Q: The target is an Imm10 family immunity protein from Chitinilyticum, or one domain of it: MPDAFHPIRVDQFHASHDSDEDILTVAFAEGNDPDPENYLILESGEPDELGRCYFEIGDRANSGYDGFAGWSLAGRQIVLHFTAACAQRFTCPGLVLALPDDVEIATVTAALQQALGITAPPLGQHTWPPILP

The starting minibinder is: MSDFEEFLEAITFAPAMVVYRRISRRVKREGPDAIYEFKEVIRRASDEQLEKMAEILYIIYRRYGNELALYLARYVEELLEERRR

Computed backbone of the complex, before any changes:
């Protein structure tokens, strides 16, 4: 069980593609309020050169690019690991996304792979989630 | 499908901060002309979608001070009032 990771219960999940800007947006939020306090936004897209992935955690001040070194699935929890720089900045090793039973794990992991694949380690490590049919 | 329907779905179902980012990108790309496109999306939305849009747009105004969001929220409310007559 990860200690000191920042938890987000995924009560809201959003993934969409902005075809005008060619940007993939993936968002996770705790609670059902349209203005959540505990959330993660990931955005990646080709027009932003070098394929950088934007992140935002709970506030626009807590934002940056390419902040995650990788992720893994443990049961119904997704553990996102910060880079060393972001772990120091946030005094935190990463995030844990807790997926309620009504959230389809395969949909979430596919969205994460697409959004973070530009900045994440290559697939092939045993810590990455399995590909589901 | 069309980028209009993608935009309508995002503005009605996404959390406020996601909507704010999408609106901001469109304004940055198109400048003031973006407002006419936003109004077209609003005019095509159902009453249920408009109620959600107003809530989101007021949140965006309160959280970020975005004057365009306030303007659009008031436009949405005016349209809802017109449809209820």
């Amino acid at each position: 069980m990860p200690d000191a990771f920042h938890p987000i219960r995924v009560d809201q999940f959003h993934a969409s593609h902005d075809s005008d800007e060619d940007i993939l947006t993936v968002a996770f939020a705790e609670g059902n309020d349209p203005d959540p306090e505990n959330y993660l936004i990931l955005e990646s897209g080709e027009p932003d050169e070098l394929g950088r992935c934007y992140f935002e955690i709970g506030d626009r001040a807590n934002s940056g690019y390419d902040g995650f070194a990788g992720w893994s699935l443990a049961g119904r929890q997704i553990v996102l690991h910060f880079t060393a720089a972001c772990a120091q900045r946030f005094t935190c090793p990463g995030l844990v996304l807790a997926l309620p039973d009504d959230v389809e794990i395969a949909t979430v992991t596919a969205a994460l792979q697409q959004a973070l694949g530009i900045t994440a380690p290559p697939l092939g490590q045993h810590t990455w989630p399995p590909i589901l049919p | 499908m069309s980028d209009f329907e993608e935009f309508l779905e995002a503005i009605t179902f996404a959390p406020a901060m996601v909507v704010y980012r999408r609106i901001s990108r469109r304004v940055k790309r198109e400048g003031p002309d973006a407002i006419y496109e936003f109004k077209e999306v609003i005019r095509r939305a159902s009453d249920e979608q408009l109620e959600k849009m107003a809530e989101i747009l007021y949140i965006i105004y309160r959280r970020y001070g975005n004057e365009l969001a306030l303007y659009l929220a008031r436009y949405v409310e005016e349209l809802l009032e017109e449809r209820r007559r």

A: All structures and effects on binding here are computed, not measured.

Q: What does p.Tyr58Arg do to the binder?

A: The mutant ranks about the same, and the parent stays. Neither side chain at this helix 4 position keeps steady contact with the target, which probably explains the indifference.

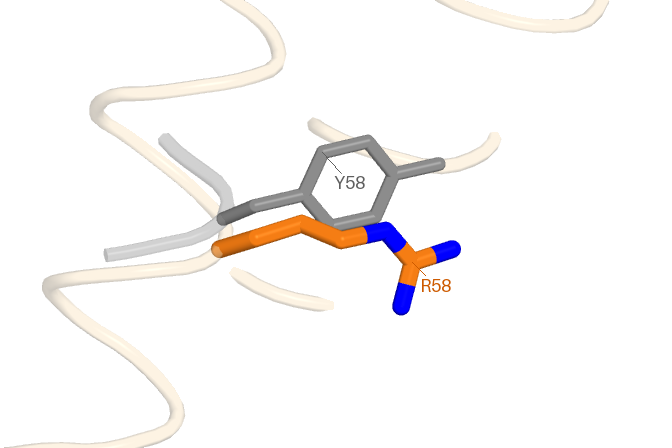
The p.Tyr58Arg site, with the old side chain gray and the new one orange; target residues, blue in close-ups, are too distant to appear. Each close-up shows one of several predicted models, with close polar atoms joined by dashes; the description keeps to bonds found in a majority of the models.

Q: And p.Arg25Glu, in helix 2?

A: Predicted affinity falls, so it is dropped. Arg25 forms salt bridges with target Asp18 and Glu43 and lies against target Glu21 and Ile23. Glutamate keeps none of this, and the pose shifts. The acidic patch likely repels another negative charge.

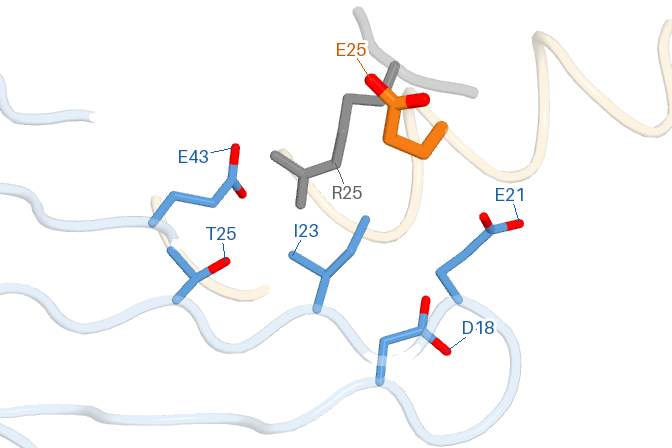
p.Arg25Glu with target Asp18, Glu21, Ile23 and Glu43.

Q: How does p.Ala14Ser fare?

A: It ranks better and becomes the parent. Ala14, in helix 2, rests against target His14, whereas serine only grazes it, so the contacts don't explain the gain.

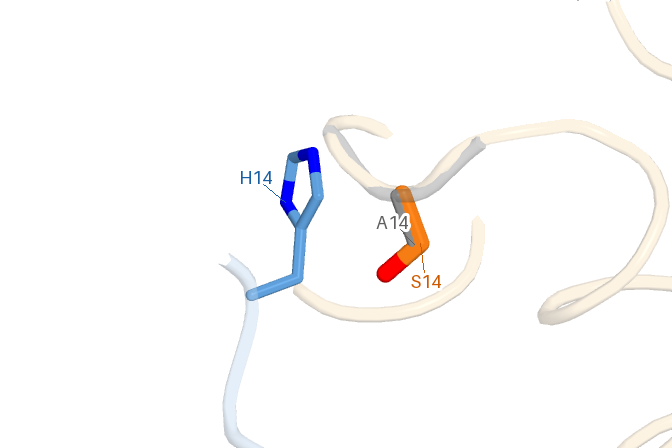
p.Ala14Ser beside target His14.

Q: What about p.Ile56Thr with p.Arg63Phe?

A: Predicted affinity falls sharply, no reliable pose emerges, and both are discarded. In the parent's helix 4, Ile56 just brushes target Pro34, while Arg63 pairs with target Asp35 and hydrogen-bonds to the backbone of target Pro36. Phenylalanine can supply neither bond, a plausible cause, though the two mutations aren't separated.

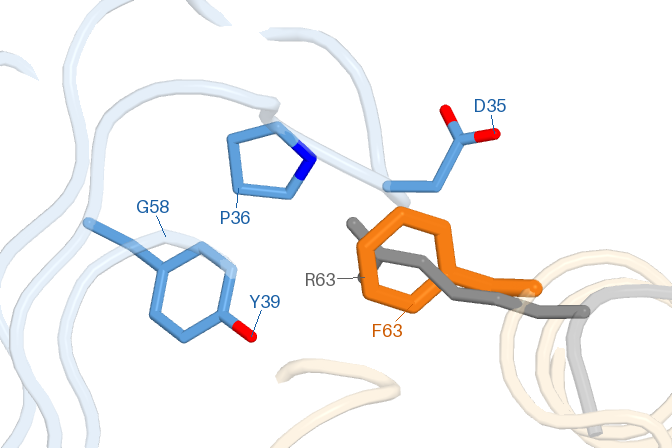
p.Arg63Phe with target Asp35, Pro36 and Tyr39.

Q: What happens with p.Pro15Met?

A: Predicted affinity rises, and the mutation is kept. Pro15, in helix 2, touches target His14 and Pro36; methionine retains only His14. The pose shifts, with binder Phe13 gaining a backbone hydrogen bond to target Gln12 and packing against target Pro34. Binder Asp3 also leaves the like-charged target Asp20. The benefit may come from this repositioning more than from methionine itself.

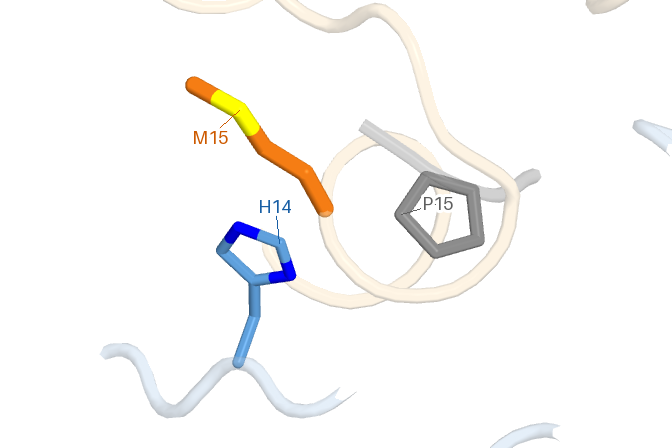
p.Pro15Met near target His14, with the old binder laid onto the new pose.

Q: And p.Arg25Glu together with p.Tyr64Ser?

A: This mutant ranks far worse, with no dependable pose, and the parent stands. Arg25 again gives up its salt bridges to target Asp18 and Glu43. Tyr64, in helix 4, packs and hydrogen-bonds with target Glu56 and Arg60, and serine has much less reach. The charge reversal already hurt an earlier parent, but serine's share is unknown.

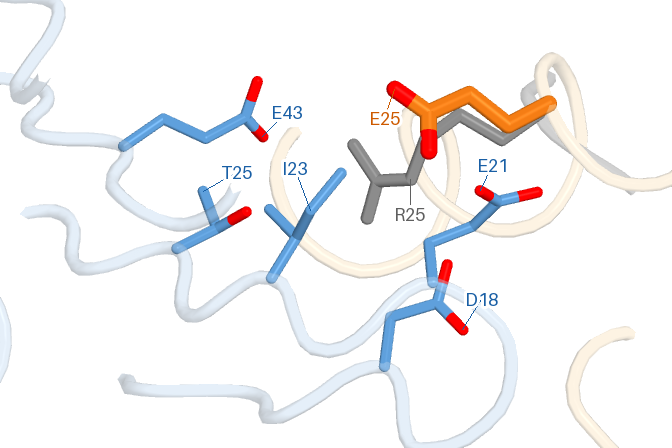
p.Arg25Glu laid onto the earlier design's pose, with target Asp18, Glu21, Ile23 and Glu43.

Q: What comes of p.Ala16Trp with p.Val27Ile?

A: The pair ranks better, and both carry forward. Ala16 has no steady contact in the parent, whereas tryptophan hydrogen-bonds to the backbone of target Pro34, presumably through its ring NH. Binder Phe13 also gains packing on target Ala29. Position 27, likewise in helix 2, stays off the target, so tryptophan is the likelier contributor, though this mutant can't establish that.

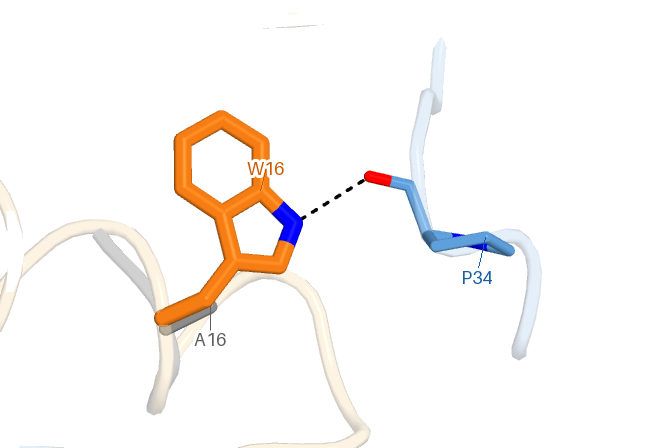
p.Ala16Trp beside target Pro34.

Q: How about p.Arg22Leu?

A: Predicted affinity falls steeply, so Arg22 stays. From helix 2 it hydrogen-bonds to target Ser16 and lies against target Asp18. Leucine holds neither, the pose moves, and binder Phe13 loses its grip on target Gln12, Ala29 and Pro34. This polar spot seems to need a long hydrogen-bond donor.

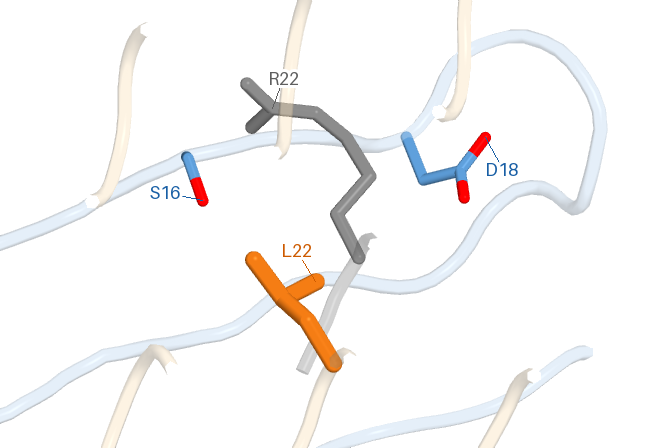
p.Arg22Leu with target Ser16 and Asp18.

Q: Does p.Met15Leu change anything?

A: Predicted affinity is essentially unchanged, and the parent keeps methionine. Both residues pack against target His14, suggesting that either hydrophobic side chain serves.

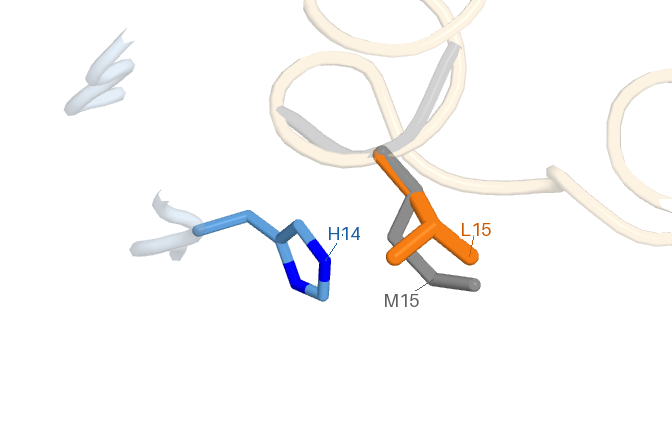
p.Met15Leu beside target His14.

Q: What does p.Met17His do?

A: It ranks far worse and is dropped. Met17, in helix 2, sits on target Ile41. Histidine keeps that contact, adds target Pro36 and hydrogen-bonds to target Tyr39, but the pose shifts and binder Phe13 loses contacts. A rigid, polar ring may fit this hydrophobic spot only by displacing the binder.

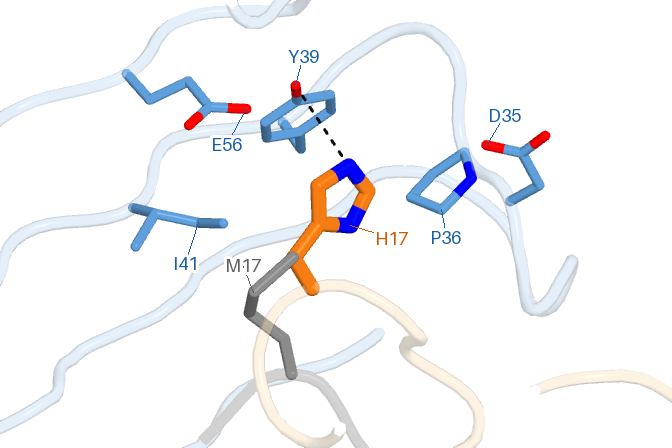
p.Met17His with target Pro36, Tyr39 and Ile41.

Q: And p.Ser14Leu with p.Arg62Glu?

A: A large fall in predicted affinity leaves no trustworthy pose, and neither is kept. In the current parent, Ser14 nestles against target Gln12, Phe13, His14 and Ala27, with a backbone hydrogen bond to Gln12. Leucine may be too bulky there. Arg62, in helix 4, forms a salt bridge with target Asp35, which glutamate would likely repel. Either could be responsible.

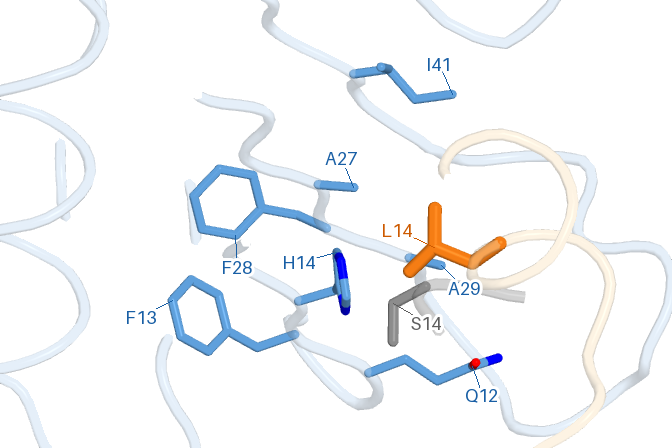
p.Ser14Leu among target Gln12, Phe13, His14 and Ala27.

Q: Where does p.Arg21Asn rank?

A: Far worse than the parent, which stays. Arg21, in helix 2, makes a salt bridge with target Glu43 and packs against it and target Tyr54. Asparagine manages only a hydrogen bond to Glu43, apparently a poor substitute for arginine's charge and length.

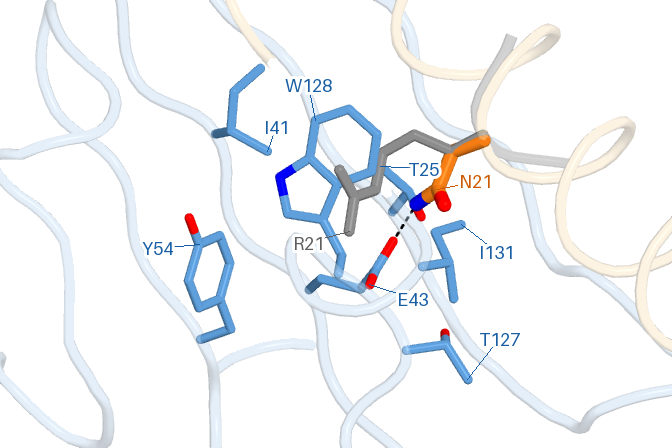
p.Arg21Asn with target Glu43 and Tyr54.

Q: What about p.Phe13Met?

A: Predicted affinity falls a long way, and phenylalanine is retained. Binder Phe13, in helix 2, packs against target Ala29, Pro34, Pro36 and Tyr39 while its backbone bonds to target Gln12. Methionine makes no lasting contact, the pose shifts, and binder Ser14 loses its hold on Gln12. The flat ring probably anchors this end of the helix.

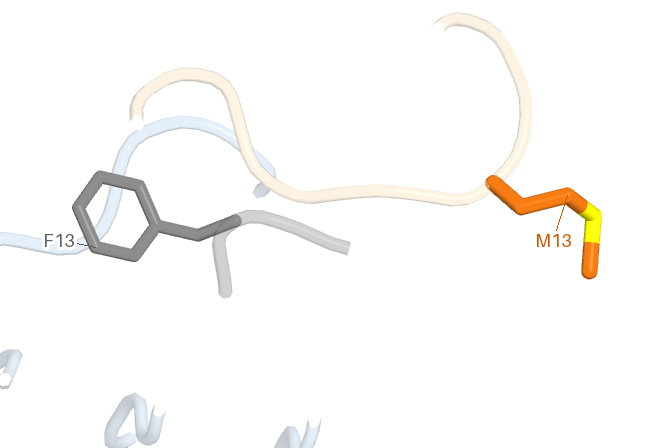
p.Phe13Met, with the old binder laid onto the new pose and no target residue near enough to draw.

Q: How does p.Trp16Leu turn out?

A: The mutant ranks far worse, so tryptophan stays. Leucine's side chain cannot donate the hydrogen bond to the backbone of target Pro34 and scarcely reaches that residue. Binder Phe13 also slips off target Ala29. With Ile27 still present, this supports tryptophan as the useful half of the earlier pair.

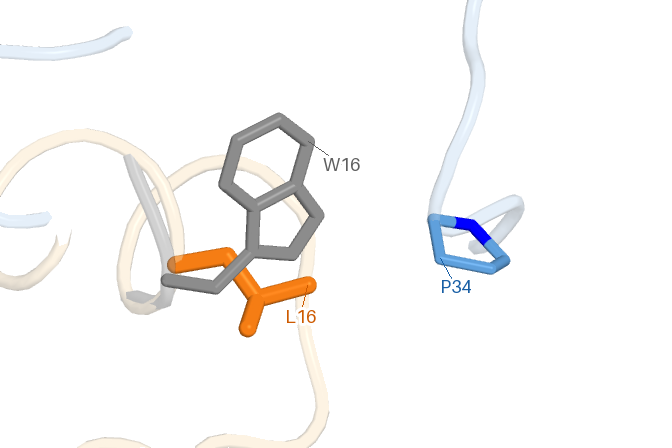
p.Trp16Leu beside target Pro34.

Q: And p.Phe13Tyr with p.Arg29Ala?

A: Together they rank far worse and are set aside. Tyrosine keeps phenylalanine's contacts and adds target Ile41. Alanine, in helix 2, loses Arg29's salt bridges to target Asp20 and Glu21, and binder Arg25 comes off Glu21. The lost charge pairs look the likelier cause, but a cost of burying tyrosine's hydroxyl can't be excluded.

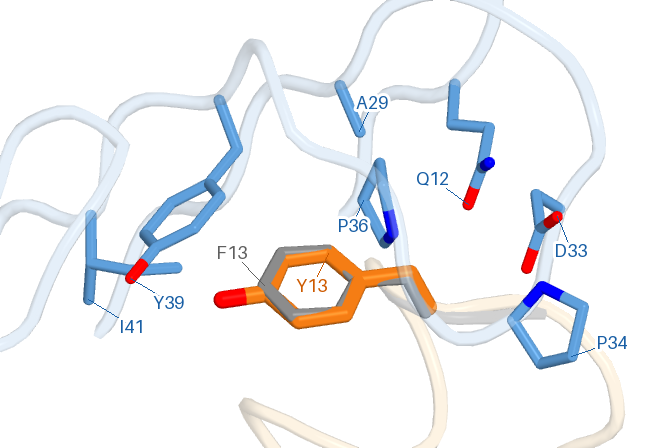
p.Phe13Tyr with target Gln12, Ala29, Pro34, Pro36, Tyr39 and Ile41.

Q: What of p.Arg29Gln with p.Tyr64Ile?

A: Predicted affinity falls heavily, and the parent is unchanged. Glutamine trades Arg29's salt bridges for a hydrogen bond to target Glu21. Isoleucine still touches target Arg60, but loses Tyr64's backbone bond to it and all contact with target Glu56. Both sites give up polar interactions, so the blame can't be divided.

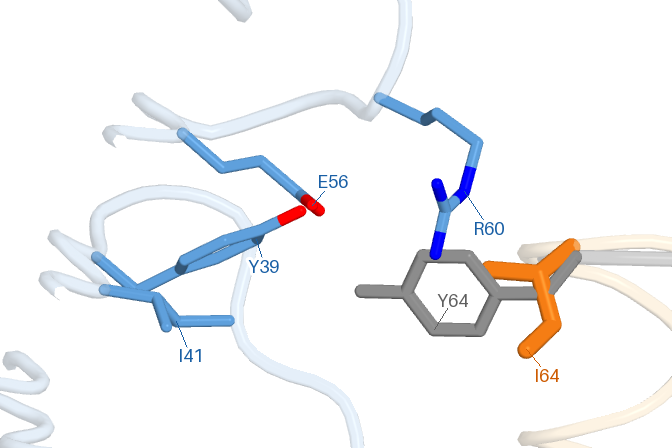
p.Tyr64Ile with target Glu56 and Arg60.

Q: How does p.Arg21Ala compare?

A: It ranks worse and is not kept. Alanine hardly reaches target Glu43, losing the salt bridge and the packing on target Tyr54, and binder Trp16 loses its hydrogen bond. Both replacements point to a need for arginine's charge and reach, though the contacts don't explain why alanine costs less than asparagine.

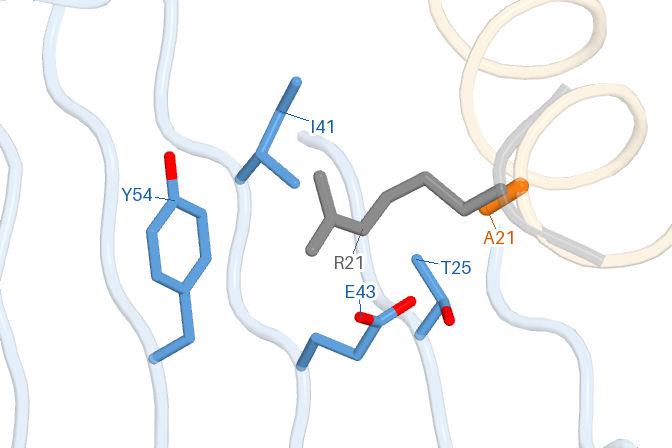
p.Arg21Ala with target Glu43 and Tyr54.

Q: And p.Thr12Met with p.Lys52Arg?

A: The mutant ranks far worse, so the parent remains. Thr12, in a loop, only skims target Gln12, and methionine has no steady contact. Lysine and arginine at position 52, in helix 4, both just brush target Pro34. The pose shifts and binder Phe13 loses its hold on target Gln12, Ala29 and Pro34, but these faint contacts don't reveal which mutation causes that.

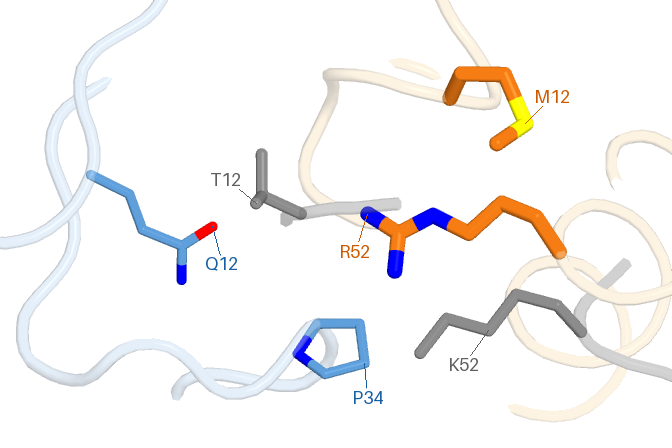
p.Lys52Arg and p.Thr12Met with target Gln12 and Pro34.

Q: Which design is best overall?

A: The one carrying p.Ala14Ser, p.Pro15Met, p.Ala16Trp and p.Val27Ile, which ranks far better than the start and has a confidently predicted interface: MSDFEEFLEAITFSMWMVVYRRISRRIKREGPDAIYEFKEVIRRASDEQLEKMAEILYIIYRRYGNELALYLARYVEELLEERRR

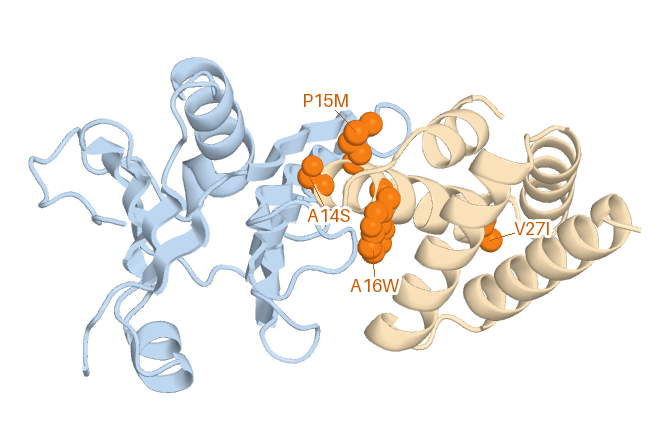
The final complex, with the target pale blue, the binder pale orange and side chains that differ from the start as orange spheres.

Q: What does this target want from a binder?

A: The predictions favor a helix anchored in two ways. At one end, binder Phe13 sets its ring against target Ala29, Pro34, Pro36 and Tyr39, and Trp16 donates a hydrogen bond to the Pro34 backbone. Around them, the binder does well with a small serine at 14, methionine or leucine at 15, and methionine at 17 against target Ile41. Further along, binder arginines 21, 22 and 25 meet target Glu43, Ser16 and Asp18.

Binder Arg29 facing target Asp20 and Glu21, Arg62 and Arg63 facing target Asp35, and Tyr64 facing target Glu56 and Arg60 also appear useful, though they are changed only in double mutants.

The predictions disfavor acidic or shorter neutral replacements for the interface arginines, loss of the rings at 13 and 16, and histidine at 17, whose extra contacts come with Phe13 being dislodged.